The starting design is a 125-residue nanobody (VHH) that sits against bacterial thioredoxin, mainly through CDR2 and CDR3. All structures and binding changes described here are computational predictions rather than experimental observations.

Target sequence: MANIIEANAATFDDLLTNDLPVVIDFWAPWCGPCRMLSPVVDEIAGELEGKIVVAKCNVDENQDLAMKYGVMSIPTIVMLKGGSEVMRSVGAVPKPKLKGDIEANL

Starting nanobody: DVQLVESGGGLVQPGGSLRLSCAASGFTFSRYVMGWFRQAPGKEREFIGAISPRIGITYYAVSEKGRFTISRDNSKNTLYLQMNSLRPEDTAVYYCAALDPRSGREFREDNIDYWGQGTLVTVSS

Predicted complex (target, then binder):
């Protein structure tokens, strides 16, 4: 299983300065669609291992980070390159669409 | 003594708008996930959407895309549902629901901690 980073205040600076693109999954336990998307994110992390860094951010525990990226609904996927947002995917989308959007911004 | 009291229901024309309110008491409103369900005649209760504690992050049922907006005012212990572009199929009893996020449970009908009594919305053709 690919290494999924927990995105929080302690880890976020390392995510922002990462040499690889970073894909962040903003989620919460009470969110049904988030639970359905989570294994899709895990699969993509494994398939693109070495090409991206994948993190998950619980919005209930990391409200400041959610606000910083303007996350107004969940699930929301935010992709960063060199700390700058290059792509965002809102809602529980099919795997081919999410993976394709990520690959287009590698 | 927990209470969730919906209001704002009524008769509205197709294409119209309506705002529902849910007044909460007897629990710490700001710490709960809040949301809305509805039940049309002869149908099972259907999830509409939910909103996080404190900062108000939302998610909605796919069928509601773009027409409904959930908001909350923690200073007034009140949850809102703004409904736009109403259709006859939106006719239902609308229920306010609360879930303690510490349970780790999904916001689903059978996991809900507290229910309101409901308010009727009728969209006439």
């Amino acid at each position: 299983m690919a290494n999924i980073i927990e995105a929080n205040a302690a880890t976020f600076d390392d995510l922002l300065t990462n040499d690889l693109p970073v894909v962040i999954d903003f989620w919460a336990p009470w969110c049904g669609p988030c639970r359905m998307l989570s294994p899709v994110v895990d699969e993509i992390a494994g398939e693109l291992e070495g090409k991206i860094v994948v993190a998950k951010c619980n919005v209930d525990e990391n409200q400041d980070l959610a606000m910083k990226y303007g996350v107004m609904s969940i699930p929301t996927i935010v992709m960063l390159k060199g700390g700058s947002e290059v792509m965002r995917s809102v809602g529980a989308v099919p795997k081919p669409k999410l993976k394709g959007d990520i690959e287009a911004n590698l | 003594d927990v209470q969730l009291v919906e209001s704002g229901g009524g008769l509205v024309q197709p294409g119209g708008s309506l705002r529902l309110s849910c007044a909460a008491s007897g629990f710490t409103f700001s710490r709960y996930v809040m949301g809305w369900f509805r039940q049309a005649p002869g149908k099972e209760r259907e999830f509409i959407g939910a909103i996080s504690p404190r900062i108000g992050i939302t998610y909605y049922a796919v069928s509601e895309k773009g027409r409904f907006t959930i908001s909350r005012d923690n200073s007034k212990n009140t949850l809102y549902l703004q409904m736009n572009s109403l259709r006859p199929e939106d006719t239902a009893v609308y229920y306010c629901a609360a879930l303690d996020p510490r349970s780790g449970r999904e916001f689903r009908e059978d996991n809900i901690d507290y229910w309101g009594q409901g308010t009727l919305v009728t969209v006439s053709s």

Residues are numbered sequentially along each chain, not by an antibody scheme. The nanobody's Val33, Ala50, Ser52 and Tyr59 gather around the target's Trp30, and its Phe107 forms a backbone hydrogen bond with that residue. In CDR2, Ile55 lies against the target's Gln63 and Met67, Ile57 meets Val59, Ser73 and Ile74, and Thr58 pairs backbone to backbone with Met72 and Ile74. In CDR3, Gly104 and Glu106 reach the target's Arg35. This design is the first lead, and each variant is built on the current lead and compared with it.

## Variant 1

S52Y and I55L in CDR2, together with E106H in CDR3, make the nanobody far less likely to bind, by the model. No reliable pose emerges, so the new contacts are unknown. Tyrosine may be too bulky for the serine's place beside the target's Trp30, but the three effects cannot be separated.

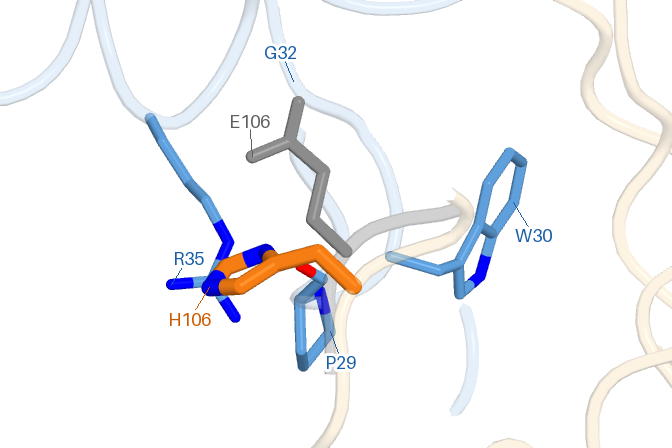
E106H near target Trp30, Gly32 and Arg35, with the variant laid onto the earlier pose, the old side chain in gray, the new one in orange and target residues in blue. The close-ups each come from a single predicted structure, whose polar contacts are dashed; the text counts only contacts that most of the models share.

## Variant 2

With S52T and E106S, the modelled interaction gets much weaker. The original residues touch the target's Trp30 and its Gly32 and Arg35, respectively, whereas the variant cannot be placed with confidence. Threonine's extra methyl could crowd the tryptophan, and serine gives up a negative charge near the arginine.

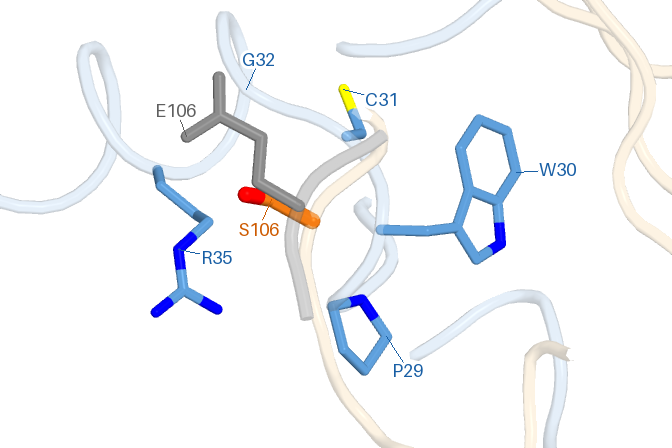
E106S beside target Trp30, Cys31, Gly32 and Arg35.

## Variant 3

The CDR3 substitution L99P weakens the modelled interaction. Leucine only grazes the target's Trp30, and proline makes no lasting contact, although the binder's Arg54 now reaches target Gln63. With so little direct contact lost, the cost may come from proline restricting the loop's backbone.

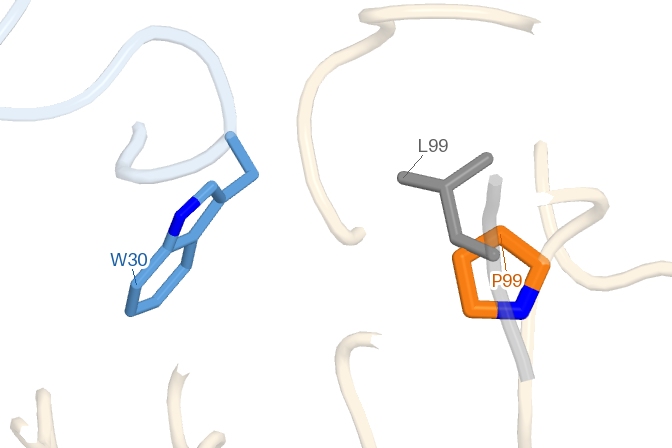
L99P with target Trp30.

## Variant 4

Combining A50L and S52G in CDR2 with L99V makes binding less likely, by the model. Leu50 still meets the target's Trp30, but Gly52 hardly does and Val99 has no stable contact. The binder's Pro53 and Arg54 gain contacts, while its Tyr59 loses those with target Trp30 and Cys31. The larger Leu50 may displace that tyrosine, though no substitution is tested alone.

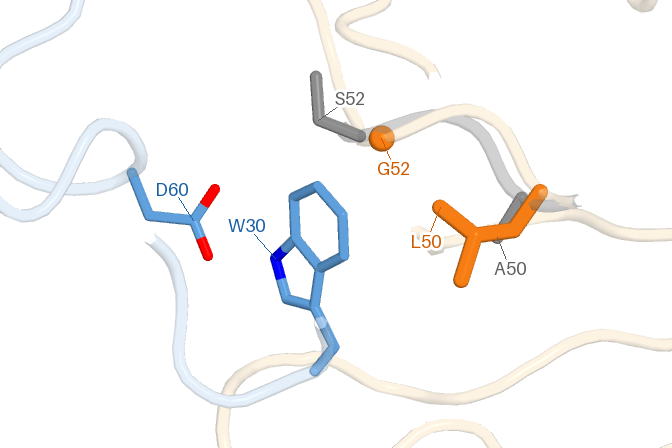
A50L and S52G near target Trp30 and Asp60.

## Variant 5

I57F in CDR2 and L99Y in CDR3 leave the modelled interaction far weaker. Ile57 rests against the target's Val59, Ser73 and Ile74 in the lead, but the variant has no dependable pose to compare. One or both aromatic rings may be too large for the available space.

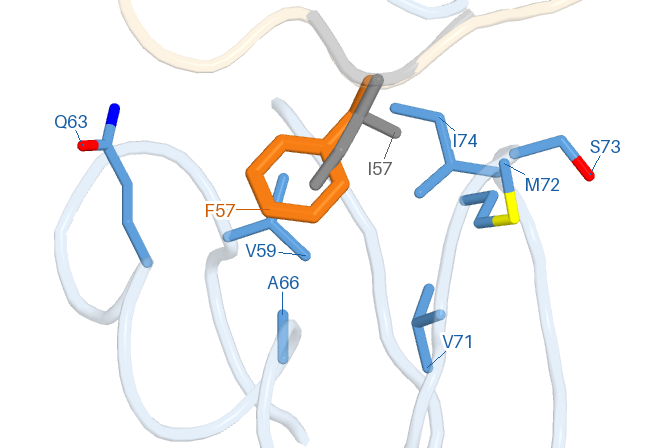
I57F among target Val59, Val71, Met72, Ser73 and Ile74.

## Variant 6

At the same positions, I57V and L99M leave the nanobody about as likely to bind, by the model. Val57 keeps the target's Ser73 and Ile74 and trades Val59 for Met72, while Met99 brushes Trp30 much as leucine does. The binder's Arg54 also picks up target Gln63. These modest hydrophobic exchanges seem tolerated, but the starting design remains the lead.

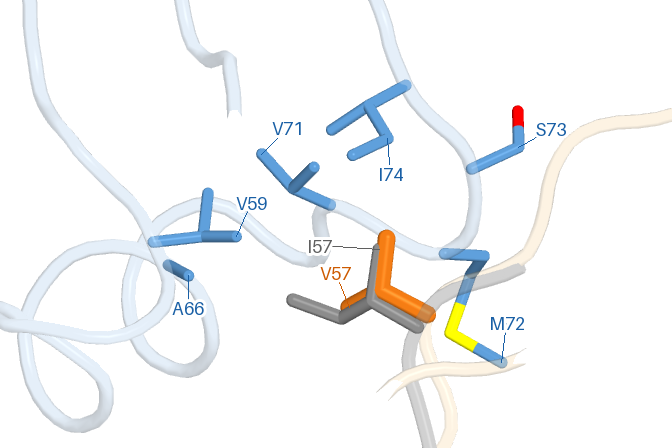
I57V with target Val59, Met72, Ser73 and Ile74.

## Variant 7

With I55L alone, the modelled interaction gets stronger, and this variant becomes the current lead. Leucine touches the same helical target residues as isoleucine, Gln63 and Met67. Nearby, the binder's Arg54 gains target Gln63 and its Ile57 gains target Met72. Moving the side chain's branch away from the backbone may let CDR2 settle more closely. The result also suggests that the loss in variant 1 comes from its other substitutions.

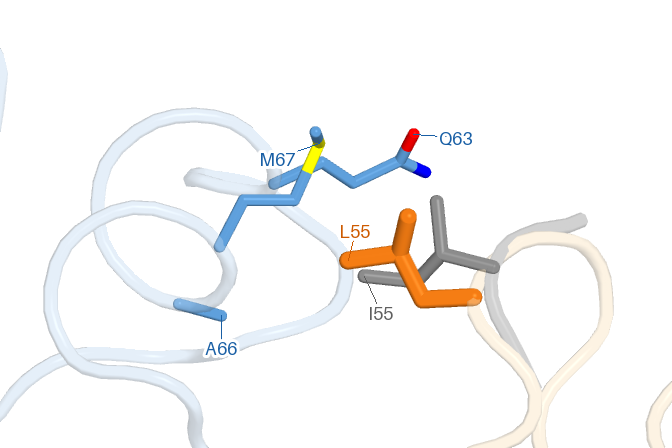
I55L against target Gln63, Ala66 and Met67.

## Variant 8

L55G paired with E106D gives a design that is less likely to bind, by the model. Gly55 has no side chain to cover the target's Gln63 and Met67, and the binder's Ile57 loses target Met72. Asp106 keeps its charge and its contact with target Arg35, but touches Trp30 instead of Gly32. Lost leucine packing is a plausible cause, though the shorter acid may contribute.

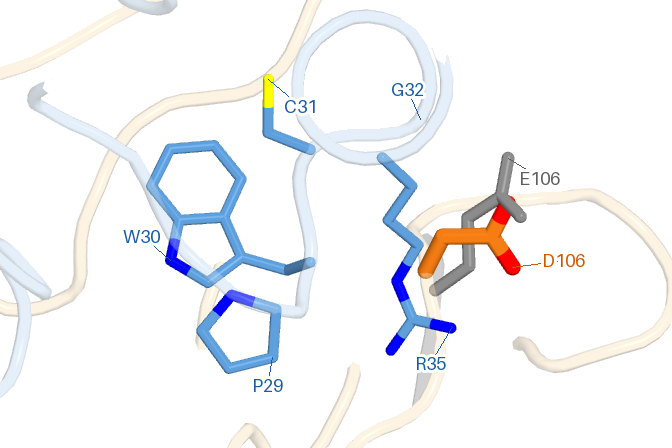
E106D near target Trp30, Gly32 and Arg35.

## Variant 9

The modelled interaction weakens with R54Y in CDR2. Both arginine and tyrosine lie against the target's Gln63, so the contacts do not explain the difference.

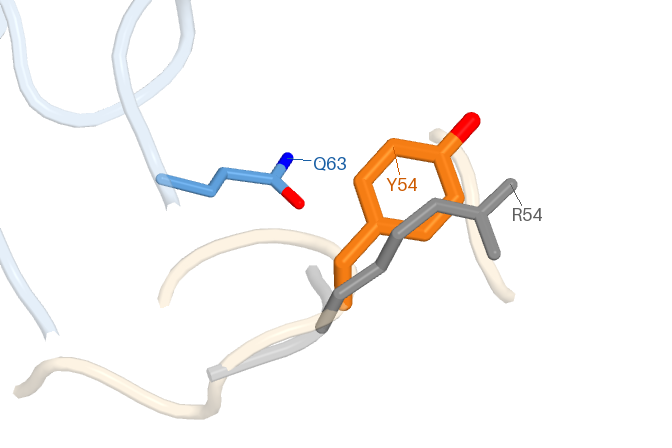
R54Y beside target Gln63.

## Variant 10

S52V in CDR2, with R105I and F107M in CDR3, makes binding much less likely, by the model. Val52 and Ile105 touch the target's Trp30, but Met107 loses both the packing and the backbone hydrogen bond that phenylalanine makes there. The pose shifts, taking the binder's Val33 and Ala50 off Trp30 and its Arg54 off Gln63. New hydrogen bonds from binder Thr58 to target Met72 and Ser73 apparently cannot make up for disrupting the cluster around the tryptophan.

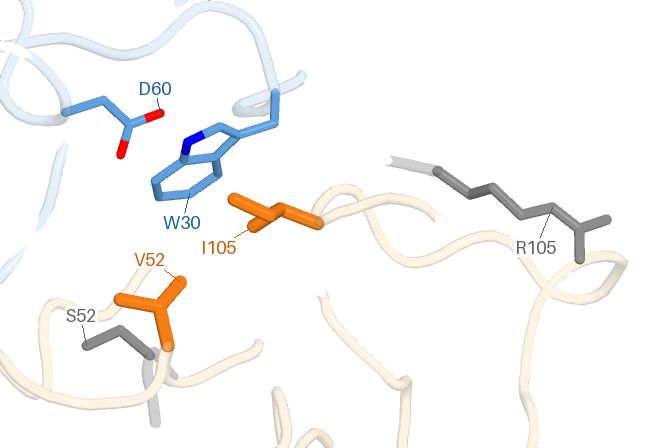
R105I and S52V near target Trp30 and Asp60, with the old binder laid onto the new pose.

## Variant 11

A single CDR2 substitution, I51H, greatly weakens the modelled interaction. Ile51 has only marginal contact with the target's Trp30, yet replacing it leaves no trustworthy pose. This position usually faces into a nanobody's core, so a polar ring may disturb the support beneath CDR2.

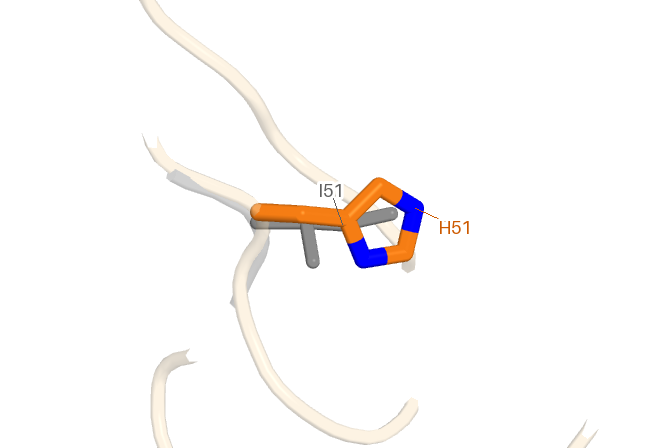
I51H, with no target residue close enough to be drawn.

## Variant 12

R54K in CDR2 and R108I in CDR3 make the nanobody more likely to bind, by the model, and both are carried forward. Lys54 has less contact with the target's Gln63 than arginine does, and neither residue at binder position 108 engages the target steadily. The contacts offer no clear reason for the gain, and either substitution could be responsible.

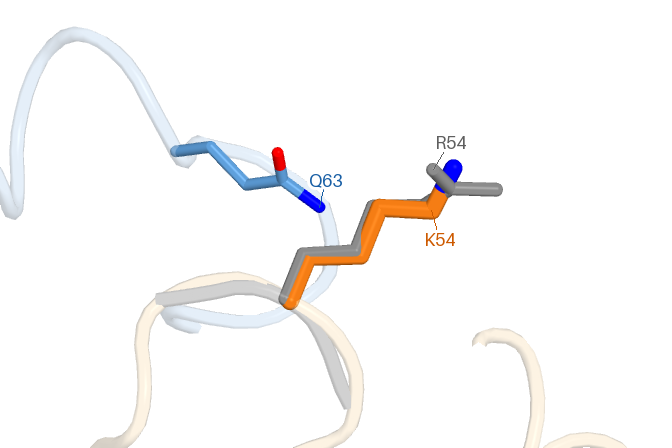
R54K beside target Gln63.

## Variant 13

By the model, E106P leaves the design far less likely to bind. Proline stays against the target's Arg35 but loses Gly32. It also removes a negative charge near the arginine and constrains the CDR3 backbone, either of which could account for the drop.

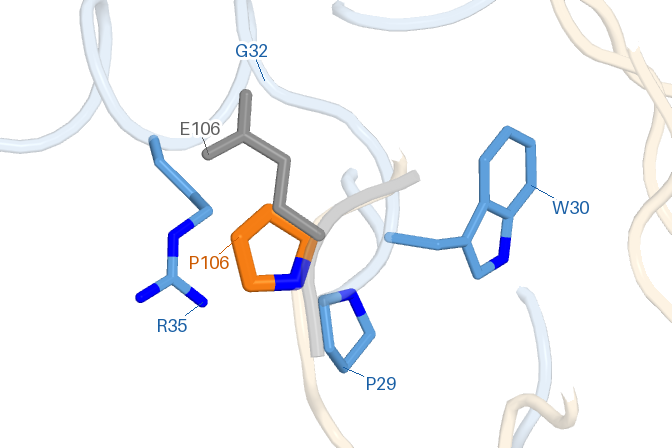
E106P with target Pro29, Trp30, Gly32 and Arg35.

## Variant 14

P101L in CDR3 strengthens the modelled interaction and joins the current lead. Proline only skims the target's Trp30 and Asp60, whereas leucine rests against Asp60. The longer side chain probably fills space at this part of the interface, and a freer backbone may also help.

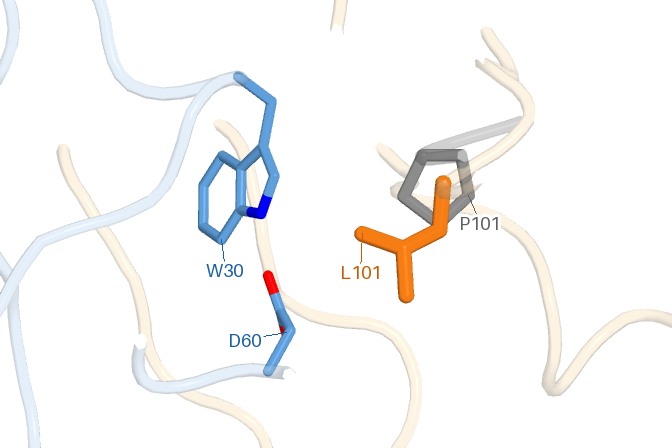
P101L near target Trp30 and Asp60.

## Variant 15

Together, S52G and K54Y in CDR2 and R102E in CDR3 make binding more likely, by the model, and all three are kept. Tyr54 lies against the target's Asp60 and Gln63, where lysine scarcely reaches Gln63, and the binder's Ile57 adds target Val71. Gly52 has less contact with target Trp30 than serine does, and binder position 102 still has no steady partner.

Gly52 and Tyr54 each appear in an earlier variant with weaker predicted binding (4 and 9), so their surroundings seem to matter. Glycine or the newly present Leu101 may help the tyrosine reach Asp60, but the charge reversal at 102 could also contribute.

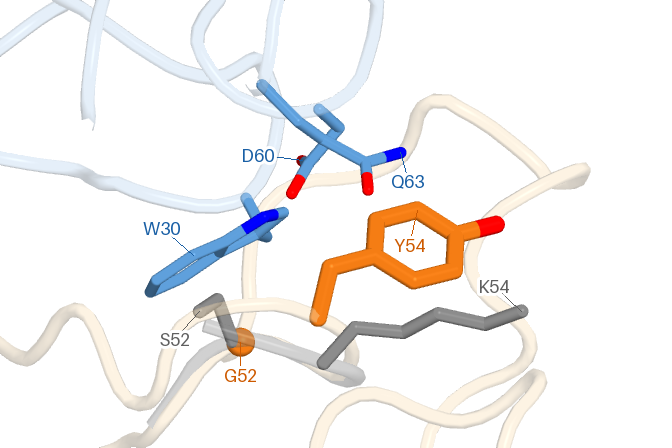
K54Y and S52G with target Trp30, Asp60 and Gln63.

## Variant 16

After G104Q in CDR3, the modelled interaction is essentially unchanged, and the current lead keeps glycine. The backbone hydrogen bond to the target's Arg35 survives, as it needs no particular side chain. Glutamine adds a contact with target Pro29 that brings no evident benefit.

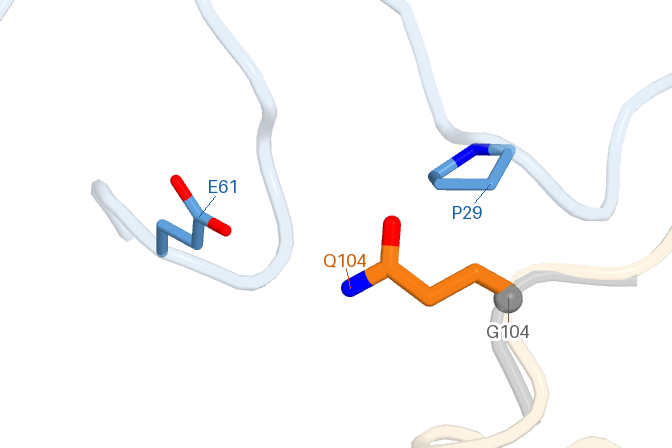
G104Q near target Pro29 and Glu61.

## Variant 17

The CDR2 substitution I57L makes the modelled interaction weaker. Leucine retains the target's Val59, Val71 and Met72 but loses Ser73 and Ile74, and the binder's Thr58 loses its backbone hydrogen bond with Met72. Branching close to the backbone, which isoleucine shares with the valine tolerated in variant 6, may favor the extended shape needed for this pairing.

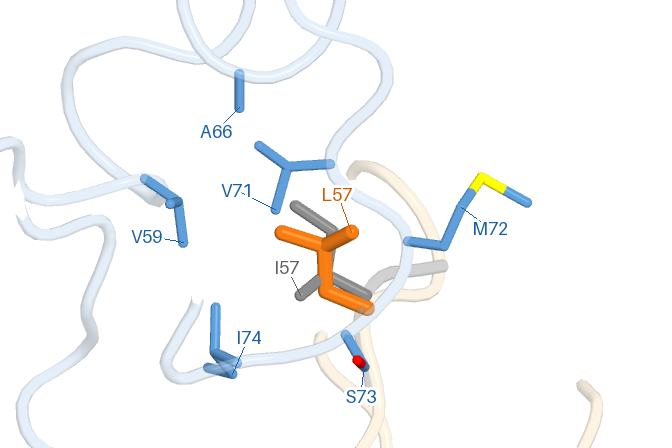
I57L among target Val59, Val71, Met72, Ser73 and Ile74.

## The final design and what the target favors

The best design overall is variant 15, which differs from the start by S52G, R54Y, I55L, P101L, R102E and R108I. By the model, it is far more likely to bind than the starting nanobody, and its interface is predicted with confidence.

Final sequence: DVQLVESGGGLVQPGGSLRLSCAASGFTFSRYVMGWFRQAPGKEREFIGAIGPYLGITYYAVSEKGRFTISRDNSKNTLYLQMNSLRPEDTAVYYCAALDLESGREFIEDNIDYWGQGTLVTVSS

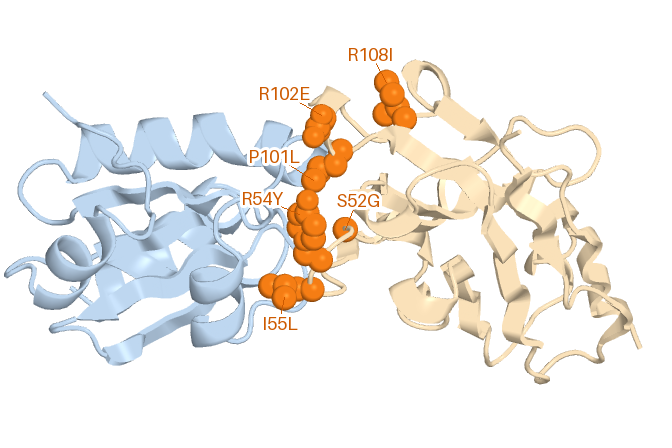
The whole final complex, with the target in pale blue, the binder in pale orange and the side chains that differ from the start as orange spheres.

The predictions favor a binder that surrounds thioredoxin's Trp30 with small hydrophobic residues (Val33 and Ala50) and aromatic ones (Tyr59 and Phe107). Backbone hydrogen bonds accompany that packing, from binder Phe107 to target Trp30, Thr58 to Met72 and Ile74, and Gly104 to Arg35.

Along CDR2, they favor a β-branched hydrophobic residue at 57, against the target's Val59 and its loop from Val71 to Ile74, and leucine at 55, against the helix bearing Gln63, Ala66 and Met67. Tyrosine at 54 is favored only in the combination where it also reaches target Asp60. In CDR3, the preferred residues are leucine at 101, against the same Asp60, and glutamate at 106, beside target Gly32 and Arg35.

The substitutions to avoid, on these predictions, are proline at binder position 99 or 106, histidine at 51 and leucine at 57. Enlarging residue 50 or 52, removing the side chain at 55, placing aromatic rings at 57 and 99, and replacing Phe107 also look unfavorable, although that evidence comes only from combined substitutions.